# Mutating a nanobody against holo-[acyl-carrier-protein] synthase

The target is bacterial holo-[acyl-carrier-protein] synthase: MIEAVGVDIADVERIRKALDRWGDRFVERTFSRRESEYCRKHRDEAVRFAARFAAKEAFVKCMGSARGIPWNEIELVNDRSGKPRIELSETIRAKLQSRKVRRVHVSVSHTAHHAVAFVVFET

The starting nanobody, numbered sequentially along its chain, is: QVQLQESGGGLVQAGGSLRLSCAASGTLSGMVVMGWYRQAPGKERELVAGILTERLIEYADSVKSRFTISRDNAKNTVYLQMNSLKPEDTAVYYCAAERVGKAEPPYWGQGTQVTVSS

Predicted complex (target, then binder):
């Protein structure tokens, strides 16, 4: 059963401006080390950061509140097939269990200018 | 969606201090930069201070070391402590909230007047 749905669109230029404005301090607060190392391996890092930002925002929309949810503990990672997955800290996992959410689904797409993420909580 | 309400403005002598508050009501999802802008008559609105977290703060050069921005996330409130005020600080001060990573314009408060007499 679908418990929640969240969708988010991130503007790549606005993400690039945030990266330029605050640099590593913004990155460390917003993204895990695994995420940032992956994004920085590519020339178009802002697009890859924007995709992860959109996924985190979509996830937070499913939660209904950002309170007590560190952004860098919501990770967007790819499995071996390249399919994106959301990985969560134990603390956030416990919050999902209290809502009887057993699975979190994500889909991500992007252009040079926008990244979109769609998240579904399944019971 | 979100409404911002400034308070704490008023008339103060040069060298004095004021503390501005901005209370946010309603729902604003995502990562948000809160900030203070000011606009004097005949001038463009300018950034005074912005805060994303206690460790991600910026100030305009003209107010650096005299003003301090802070944020109370539990109360959804941002503060601007203004010390060593000068007549040139006279302006309407606006609270702003801007979502990170979005092309949306900032949300603005209605403004609070700060007047610094010589």
């Amino acid at each position: 059963m679908i418990e929640a749905v969240g969708v988010d669109i991130a503007d790549v230029e606005r993400i690039r401006k945030a990266l330029d404005r605050w640099g590593d301090r913004f990155v460390e607060r917003t993204f895990s080390r695994r995420e940032s190392e992956y994004c920085r391996k590519h020339r178009d890092e802002a697009v890859r950061f924007a995709a992860r930002f959109a996924a985190k925002e979509a996830f937070v929309k499913c939660m209904g509140s950002a309170r007590g949810i560190p952004w860098n503990e919501i990770e967007l990672v790819n499995d071996r097939s390249g399919k994106p997955r959301i990985e969560l800290s134990e603390t956030i996992r416990a919050k999902l269990q209290s809502r009887k959410v057993r699975r979190v689904h994500v889909s991500v797409s992007h252009t040079a200018h926008h990244a979109v993420a769609f998240v579904v909580f399944e019971t | 969606q979100v409404q911002l309400q400034e308070s704490g403005g008023g008339l103060v002598q040069a060298g004095g201090s004021l503390r501005l508050s901005c209370a946010a009501s309603g729902t604003l999802s995502g990562m948000v930069v809160m900030g203070w802008y000011r606009q004097a008559p005949g001038k463009e609105r300018e950034l005074v201070a912005g805060i994303l977290t206690e460790r991600l703060i910026e100030y305009a050069d003209s107010v650096k070391s005299r003003f301090t921005i802070s944020r109370d996330n539990a109360k959804n409130t941002v503060y601007l402590q203004m010390n060593s005020l000068k007549p040139e600080d006279t302006a309407v001060y606006y609270c702003a909230a801007e979502r990170v990573g979005k092309a949306e314009p900032p949300y603005w408060g209605q403004g609070t007047q700060v007047t610094v007499s010589s």

None of these binders has been made or tested, so every structure and binding effect is a prediction.

## Round 1: valine 33 to glutamate

The binder's Val33, in CDR1, rests against Trp22 in a target helix. What would you expect from glutamate here?

Expect stronger binding, probably; this design becomes the running best. Glu33 forms a salt bridge with the target's Arg21 and a hydrogen bond to Trp22, while the binder's Glu98 gains a salt bridge with Lys17. An acid likely suits this spot because it can engage both the arginine's charge and the tryptophan's ring NH.

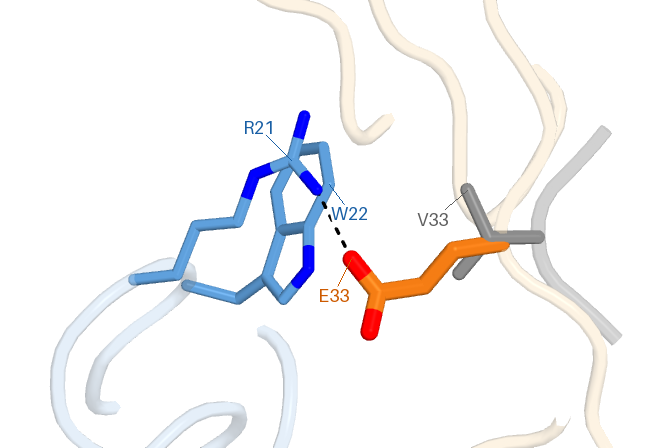
Valine 33 to glutamate, with the old side chain gray, the new one orange and the target's Arg21 and Trp22 blue. Only one of the repeated predictions is pictured each time, with dashes for its possible hydrogen bonds; the description keeps to bonds found in a majority of the models.

## Round 2: glutamate 33 to aspartate, glycine 101 to leucine

The binder's Glu33 holds Arg21 and Trp22, and Gly101 in CDR3 makes a backbone-to-backbone hydrogen bond with Asp11 on a target strand. True or false: compared with the running best, these mutations change binding very little.

False; predicted binding deteriorates sharply, and both are dropped. No reliable bound arrangement emerges. Aspartate may fall short of its partners, or leucine may crowd the strand, but the two effects cannot be separated.

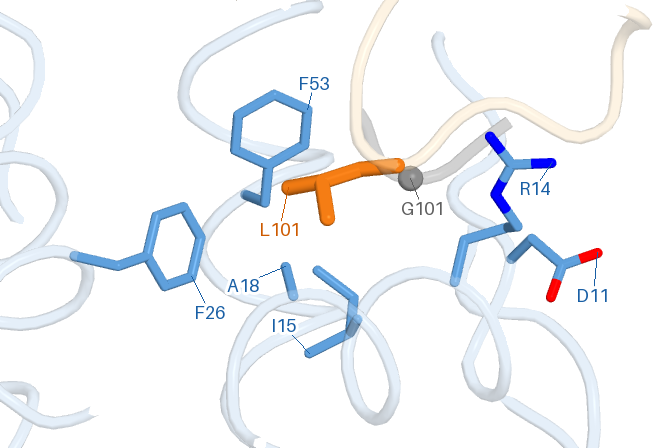
Glycine 101 to leucine, with the target's Asp11, Arg14, Ile15, Ala18, Phe26 and Phe53.

## Round 3: arginine 55 to lysine, glutamate 104 to tyrosine

Arg55 in CDR2 has a backbone hydrogen bond to the target's Arg25 and lies near the like-charged Arg29. Glu104 in CDR3 has a backbone hydrogen bond to Arg14. Would these mutations tighten or loosen the grip?

Neither, the prediction suggests, so the running best stands. Lys55 loses the Arg25 bond and still puts positive charge beside Arg29. Tyr104 keeps the Arg14 bond, which presumably depends little on the side chain.

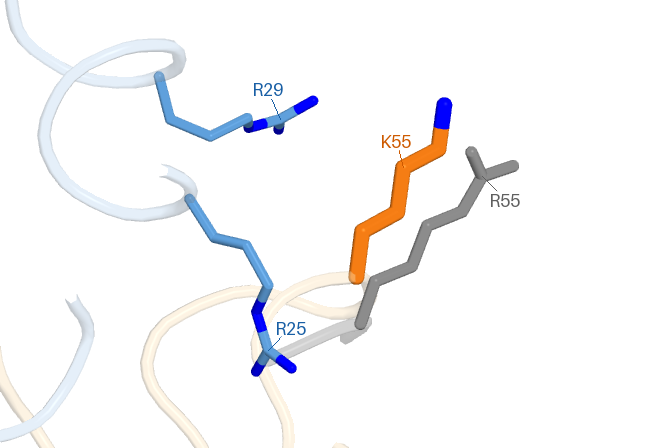
Arginine 55 to lysine, with the target's Arg25 and Arg29.

## Round 4: glycine 30 to leucine, leucine 56 to tyrosine

Gly30 in CDR1 only grazes the target's Glu57 and Trp71, whereas Leu56 in CDR2 lies against Trp22, Arg25 and Phe26. What would you expect from enlarging both?

Expect much weaker binding; neither mutation is kept. Leu30 adds no real contact, Tyr56 misses Phe26, and the binder loses its Arg55–Arg25 bond and Glu58–Trp22 packing. A rigid ring may fit poorly at 56, though losing glycine's flexibility could also be responsible.

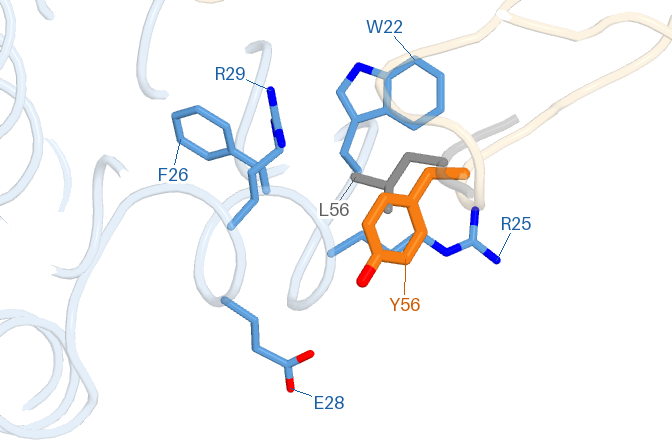
Leucine 56 to tyrosine, with the target's Trp22, Arg25, Phe26 and Arg29.

## Round 5: leucine 56 to isoleucine, isoleucine 57 to threonine

The binder's Leu56 meets Trp22, Arg25 and Phe26, while its neighbor Ile57 just brushes Trp22. True or false: this pair changes binding very little.

False; predicted binding improves, and both mutations join the running best. Ile56 trades Phe26 for Arg29, and Thr57 takes over the backbone bond to Arg25 from the binder's Arg55, whose charge no longer sits near Arg29. The loop may settle better against these arginines, though neither mutation can claim sole credit.

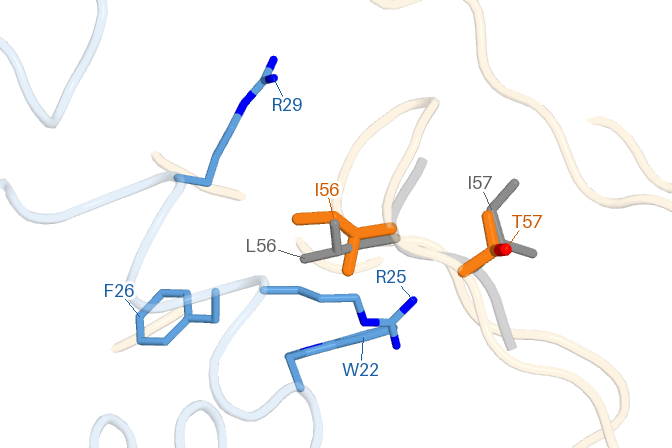
Leucine 56 to isoleucine and isoleucine 57 to threonine, with the target's Trp22, Arg25, Phe26 and Arg29.

## Round 6: glycine 30 to serine, isoleucine 51 to proline

The binder's Gly30 skims the target's Glu57 and Trp71, and Ile51 in CDR2 hardly reaches Trp22. Would these mutations tighten or loosen the grip?

Loosen it greatly, by prediction, so both are discarded. Ser30 packs against Trp71 and Pro51 grazes Arg21, but the binder shifts: its Leu52 leaves Trp22 and Phe26, and its Met31 leaves the target's Thr30. Proline restricts the backbone and lacks an amide hydrogen, so it may distort CDR2.

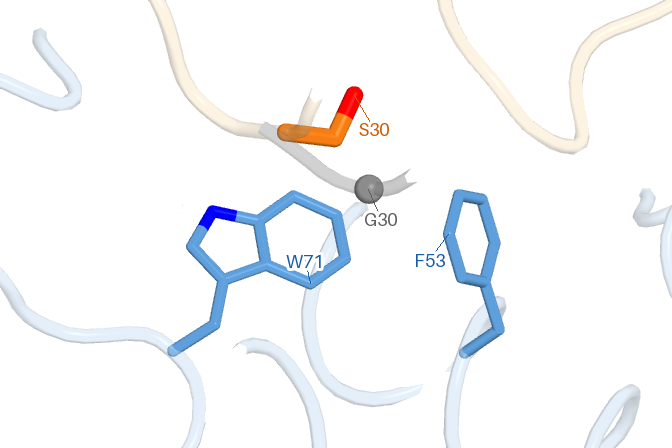
Glycine 30 to serine, with the target's Phe53 and Trp71 and the old binder overlaid on the new pose.

## Round 7: threonine 53 to aspartate, isoleucine 56 to methionine

In CDR2, Thr53 leans on the target's Arg29, and Ile56 on Trp22, Arg25 and Arg29. What would you expect from this pair?

Expect roughly unchanged binding, leaving the running best in place. Asp53 adds a salt bridge with Arg29 and Met56 also reaches Phe26, but the binder's Thr57 loses its Arg25 bond. The gains may be offset by that loss or by the cost of stripping water from a charge.

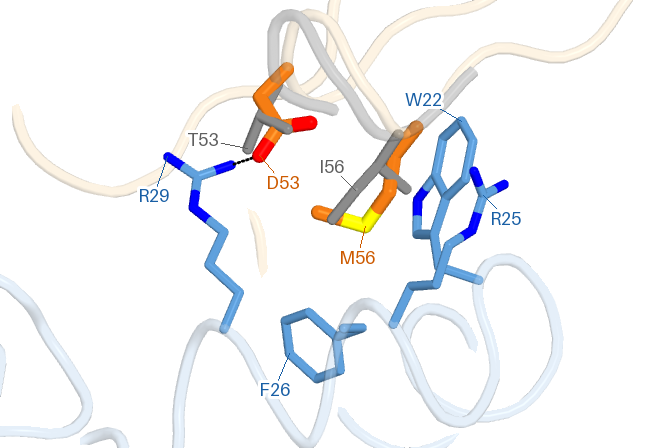
Isoleucine 56 to methionine and threonine 53 to aspartate, with the target's Trp22, Arg25, Phe26 and Arg29.

## Round 8: threonine 53 to tyrosine, glutamate 58 to aspartate

The binder's Thr53 touches Arg29. Its Glu58, also in CDR2, packs against Arg21 and Trp22 and forms a salt bridge with Arg21. True or false: these mutations change binding very little.

False; modelled binding improves, and both enter the running best. Tyr53 spans the target's Arg29 and Trp71 and hydrogen-bonds to Thr30, while Asp58 keeps the salt bridge. The binder also gains a Glu54–Arg29 salt bridge and Glu33–Trp22 packing. Tyrosine's broad ring and hydroxyl plausibly suit this mixed surface, although its contribution is not isolated.

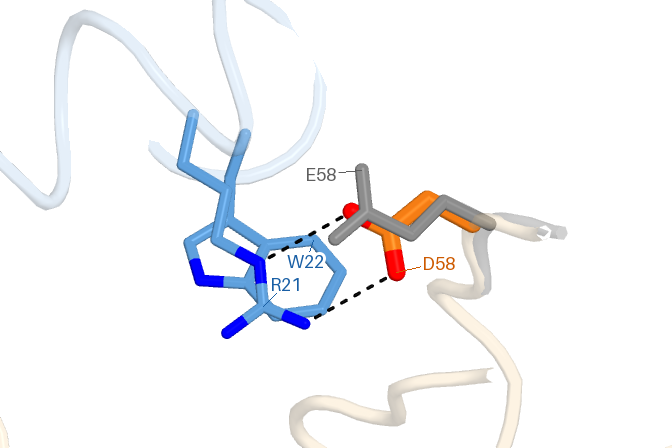
Glutamate 58 to aspartate, with the target's Arg21 and Trp22.

## Round 9: methionine 31 to serine, isoleucine 56 to valine

Met31 in CDR1 nestles among the target's Phe26, Thr30, Phe53 and Trp71, and Ile56 covers Trp22, Arg25 and Arg29. Would shortening both tighten or loosen the grip?

Loosen it substantially in the model; neither is retained. Ser31 gains a backbone hydrogen bond to the target's Glu57 but keeps only Phe53 of its four partners. Val56 misses Arg29, and the binder's Tyr53 leaves Trp71. The smaller side chains probably leave too much nonpolar surface uncovered.

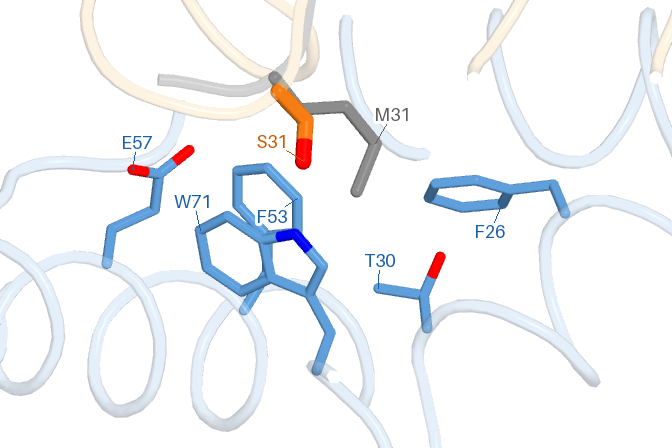
Methionine 31 to serine, with the target's Phe26, Thr30, Phe53, Glu57 and Trp71.

## Round 10: threonine 57 to glutamine

The binder's Thr57 has a backbone hydrogen bond to the target's Arg25. What would you expect from glutamine?

Expect about the same binding, so threonine stays. Gln57 loses the bond and makes only glancing contact with Trp22 and Arg25. Since this mutation comes alone, that hydrogen bond seems to contribute little.

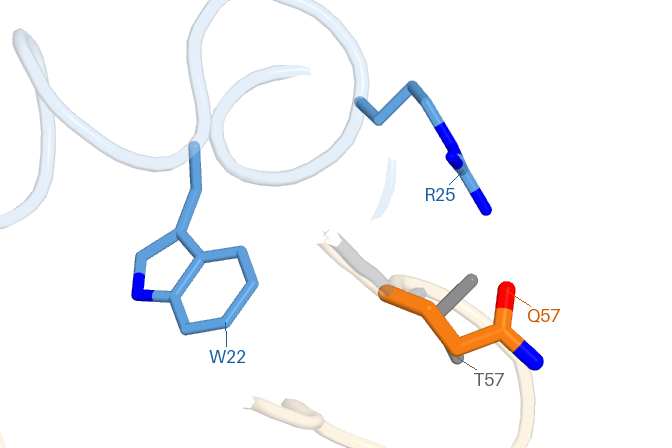
Threonine 57 to glutamine, with the target's Trp22 and Arg25.

## Round 11: methionine 31 to isoleucine, aspartate 58 to glutamate

The binder's Met31 contacts the target's Phe26, Thr30, Phe53 and Trp71, while Asp58 pairs with Arg21 and touches Trp22. True or false: these mutations change binding very little.

True, as predicted, and the running best is unchanged. Ile31 retains Phe53 and Trp71, and Glu58 keeps the salt bridge. A similarly sized hydrophobic residue apparently serves at 31, and either acid at 58, which hints that tyrosine drove the gain in round 8.

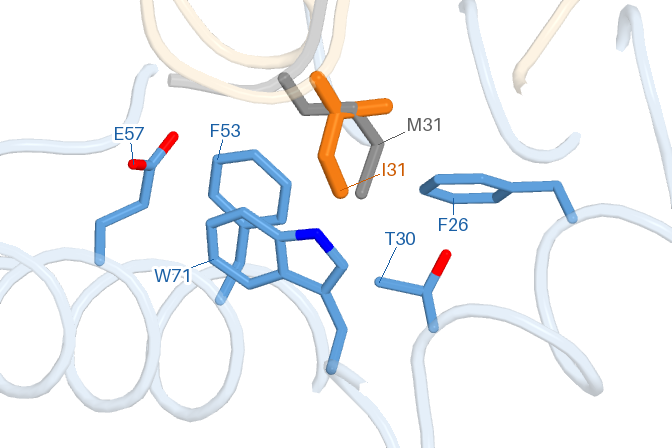
Methionine 31 to isoleucine, with the target's Phe26, Thr30, Phe53, Glu57 and Trp71.

## Round 12: isoleucine 51 to tryptophan, tyrosine 53 to arginine

The binder's Ile51 grazes Trp22, and Tyr53 engages the target's Arg29, Thr30 and Trp71. Would these mutations tighten or loosen the grip?

Loosen it, according to the prediction, so both are set aside. Trp51 adds no contact. Arg53 gives up Thr30 and Trp71 and brings positive charge against Arg29, which loses its salt bridge with the binder's Glu54. Repulsion and lost packing are likely contributors.

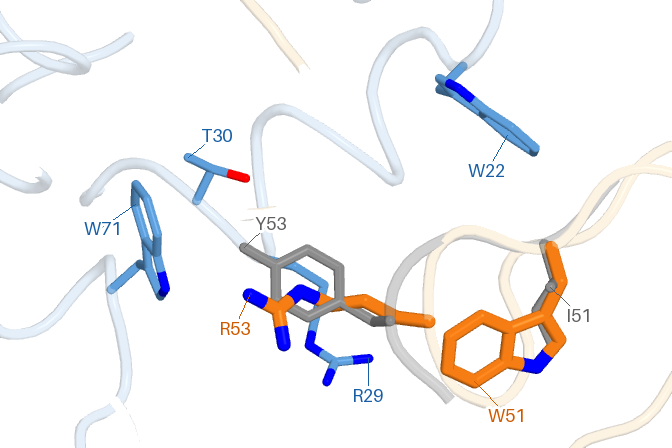
Tyrosine 53 to arginine and isoleucine 51 to tryptophan, with the target's Trp22, Arg29, Thr30 and Trp71.

## Round 13: isoleucine 51 to phenylalanine, glycine 101 to aspartate

The binder's Ile51 scarcely meets Trp22, while Gly101 bonds to the backbone of Asp11. What would you expect from this pair?

Expect far weaker binding; the running best stands. Phe51 remains peripheral. Asp101 keeps the backbone bond but presses against the target's Ala10, Ile15 and Phe53, near the acidic Asp8 and Glu57. A negative charge is probably costly there, and the setback with leucine in round 2 suggests that space may be tight too.

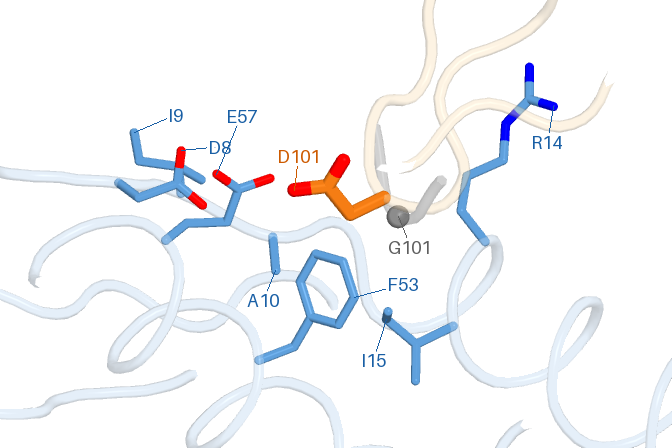
Glycine 101 to aspartate, with the target's Asp8, Ala10, Ile15, Phe53 and Glu57.

## Round 14: tyrosine 53 to lysine, valine 100 to aspartate

The binder's Tyr53 holds Arg29, Thr30 and Trp71, and Val100 in CDR3 sits against the target's Phe26 and Phe53. True or false: these mutations change binding very little.

False; computed binding deteriorates severely, and both are rejected. The model finds no dependable placement for the binder. Lysine could repel Arg29, and aspartate could bury a charge against aromatic rings; either or both may be to blame.

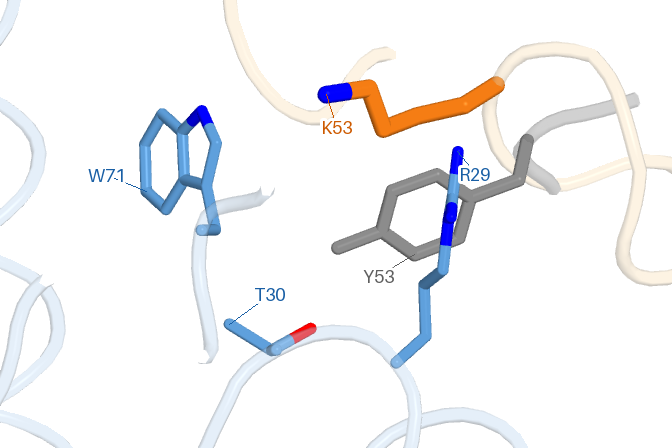
Tyrosine 53 to lysine, with the target's Arg29, Thr30 and Trp71.

## Round 15: glycine 30 to aspartate, isoleucine 51 to glutamate

The binder's Gly30 lightly touches the target's Glu57, and Ile51 does the same with Trp22. Would two acids tighten or loosen the grip?

Loosen it, the model indicates, so neither is adopted. Asp30 merely brushes Trp71, and Glu51 Trp22. Elsewhere the binder loses its Met31–Phe26, Tyr53–Trp71 and Glu54–Arg29 contacts, suggesting an indirect effect through loop shape.

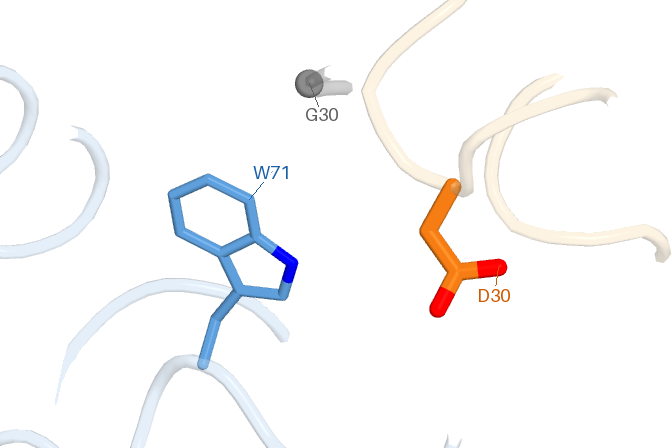
Glycine 30 to aspartate, with the target's Trp71 and the old binder overlaid on the new pose.

## Round 16: methionine 31 to phenylalanine, alanine 103 to glutamine

The binder's Met31 sits among the target's Phe26, Thr30, Phe53 and Trp71, and Ala103 in CDR3 rests on Asp11. What would you expect from enlarging both?

Expect much weaker binding; both are dropped. Each new residue keeps the old partners, and only the binder's Tyr53 loses a contact, with Trp71. Crowding is possible, but the contacts do not explain so large a decline.

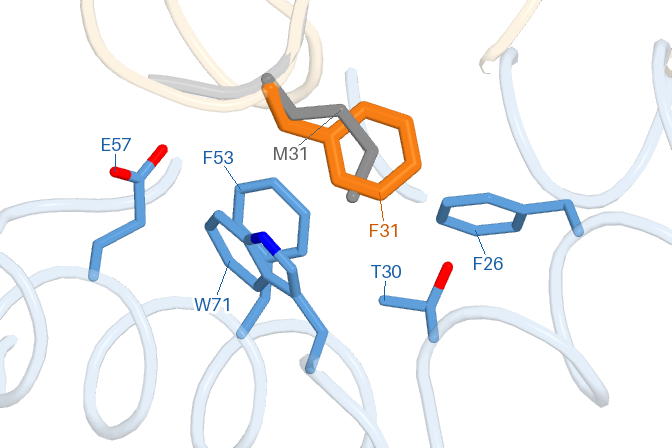
Methionine 31 to phenylalanine, with the target's Phe26, Thr30, Phe53, Glu57 and Trp71.

## What this target wants from a binder

The overall best comes from round 8 and is predicted to bind far better than the start, with a confidently modelled interface. It carries valine 33 to glutamate, threonine 53 to tyrosine, leucine 56 to isoleucine, isoleucine 57 to threonine and glutamate 58 to aspartate.

Its sequence is: QVQLQESGGGLVQAGGSLRLSCAASGTLSGMVEMGWYRQAPGKERELVAGILYERITDYADSVKSRFTISRDNAKNTVYLQMNSLKPEDTAVYYCAAERVGKAEPPYWGQGTQVTVSS

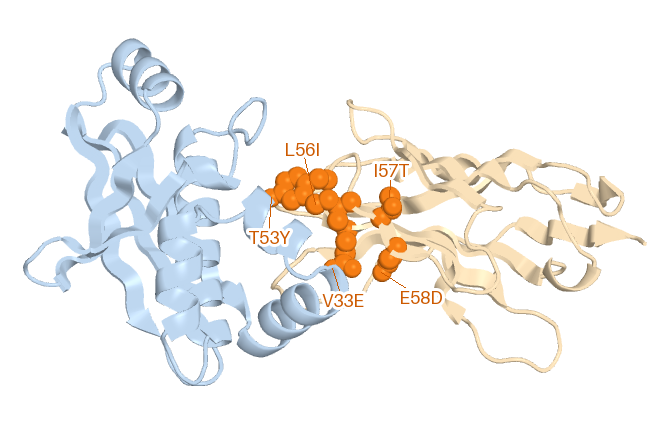
The final complex, with the target pale blue, the binder pale orange and side chains that differ from the start as orange spheres.

The predictions favor acids facing the target's helical arginines: the binder's Glu33 and either acid at 58 for Arg21, Glu54 for Arg29, and Glu98 for Arg14. The target's aromatic surface suits medium-sized hydrophobic residues, namely methionine or isoleucine at binder positions 31 and 56, plus Leu52 and Val100. Tyrosine at binder position 53 links Arg29, Thr30 and Trp71. Along the target's strand, the binder's Gly101 bonds to Asp11 and Lys102 pairs with Asp8. Binder positions 55, 57 and 104 appear more forgiving.

The predictions disfavor positive charge at binder position 53, acids at 100 or 101, and very small or aromatic residues at 31 and 56. Every design replacing Gly30, Ile51 or Gly101 also fares worse, even though the first two hardly touch the target. These warnings all come from paired mutations, so blame for any single one remains an inference.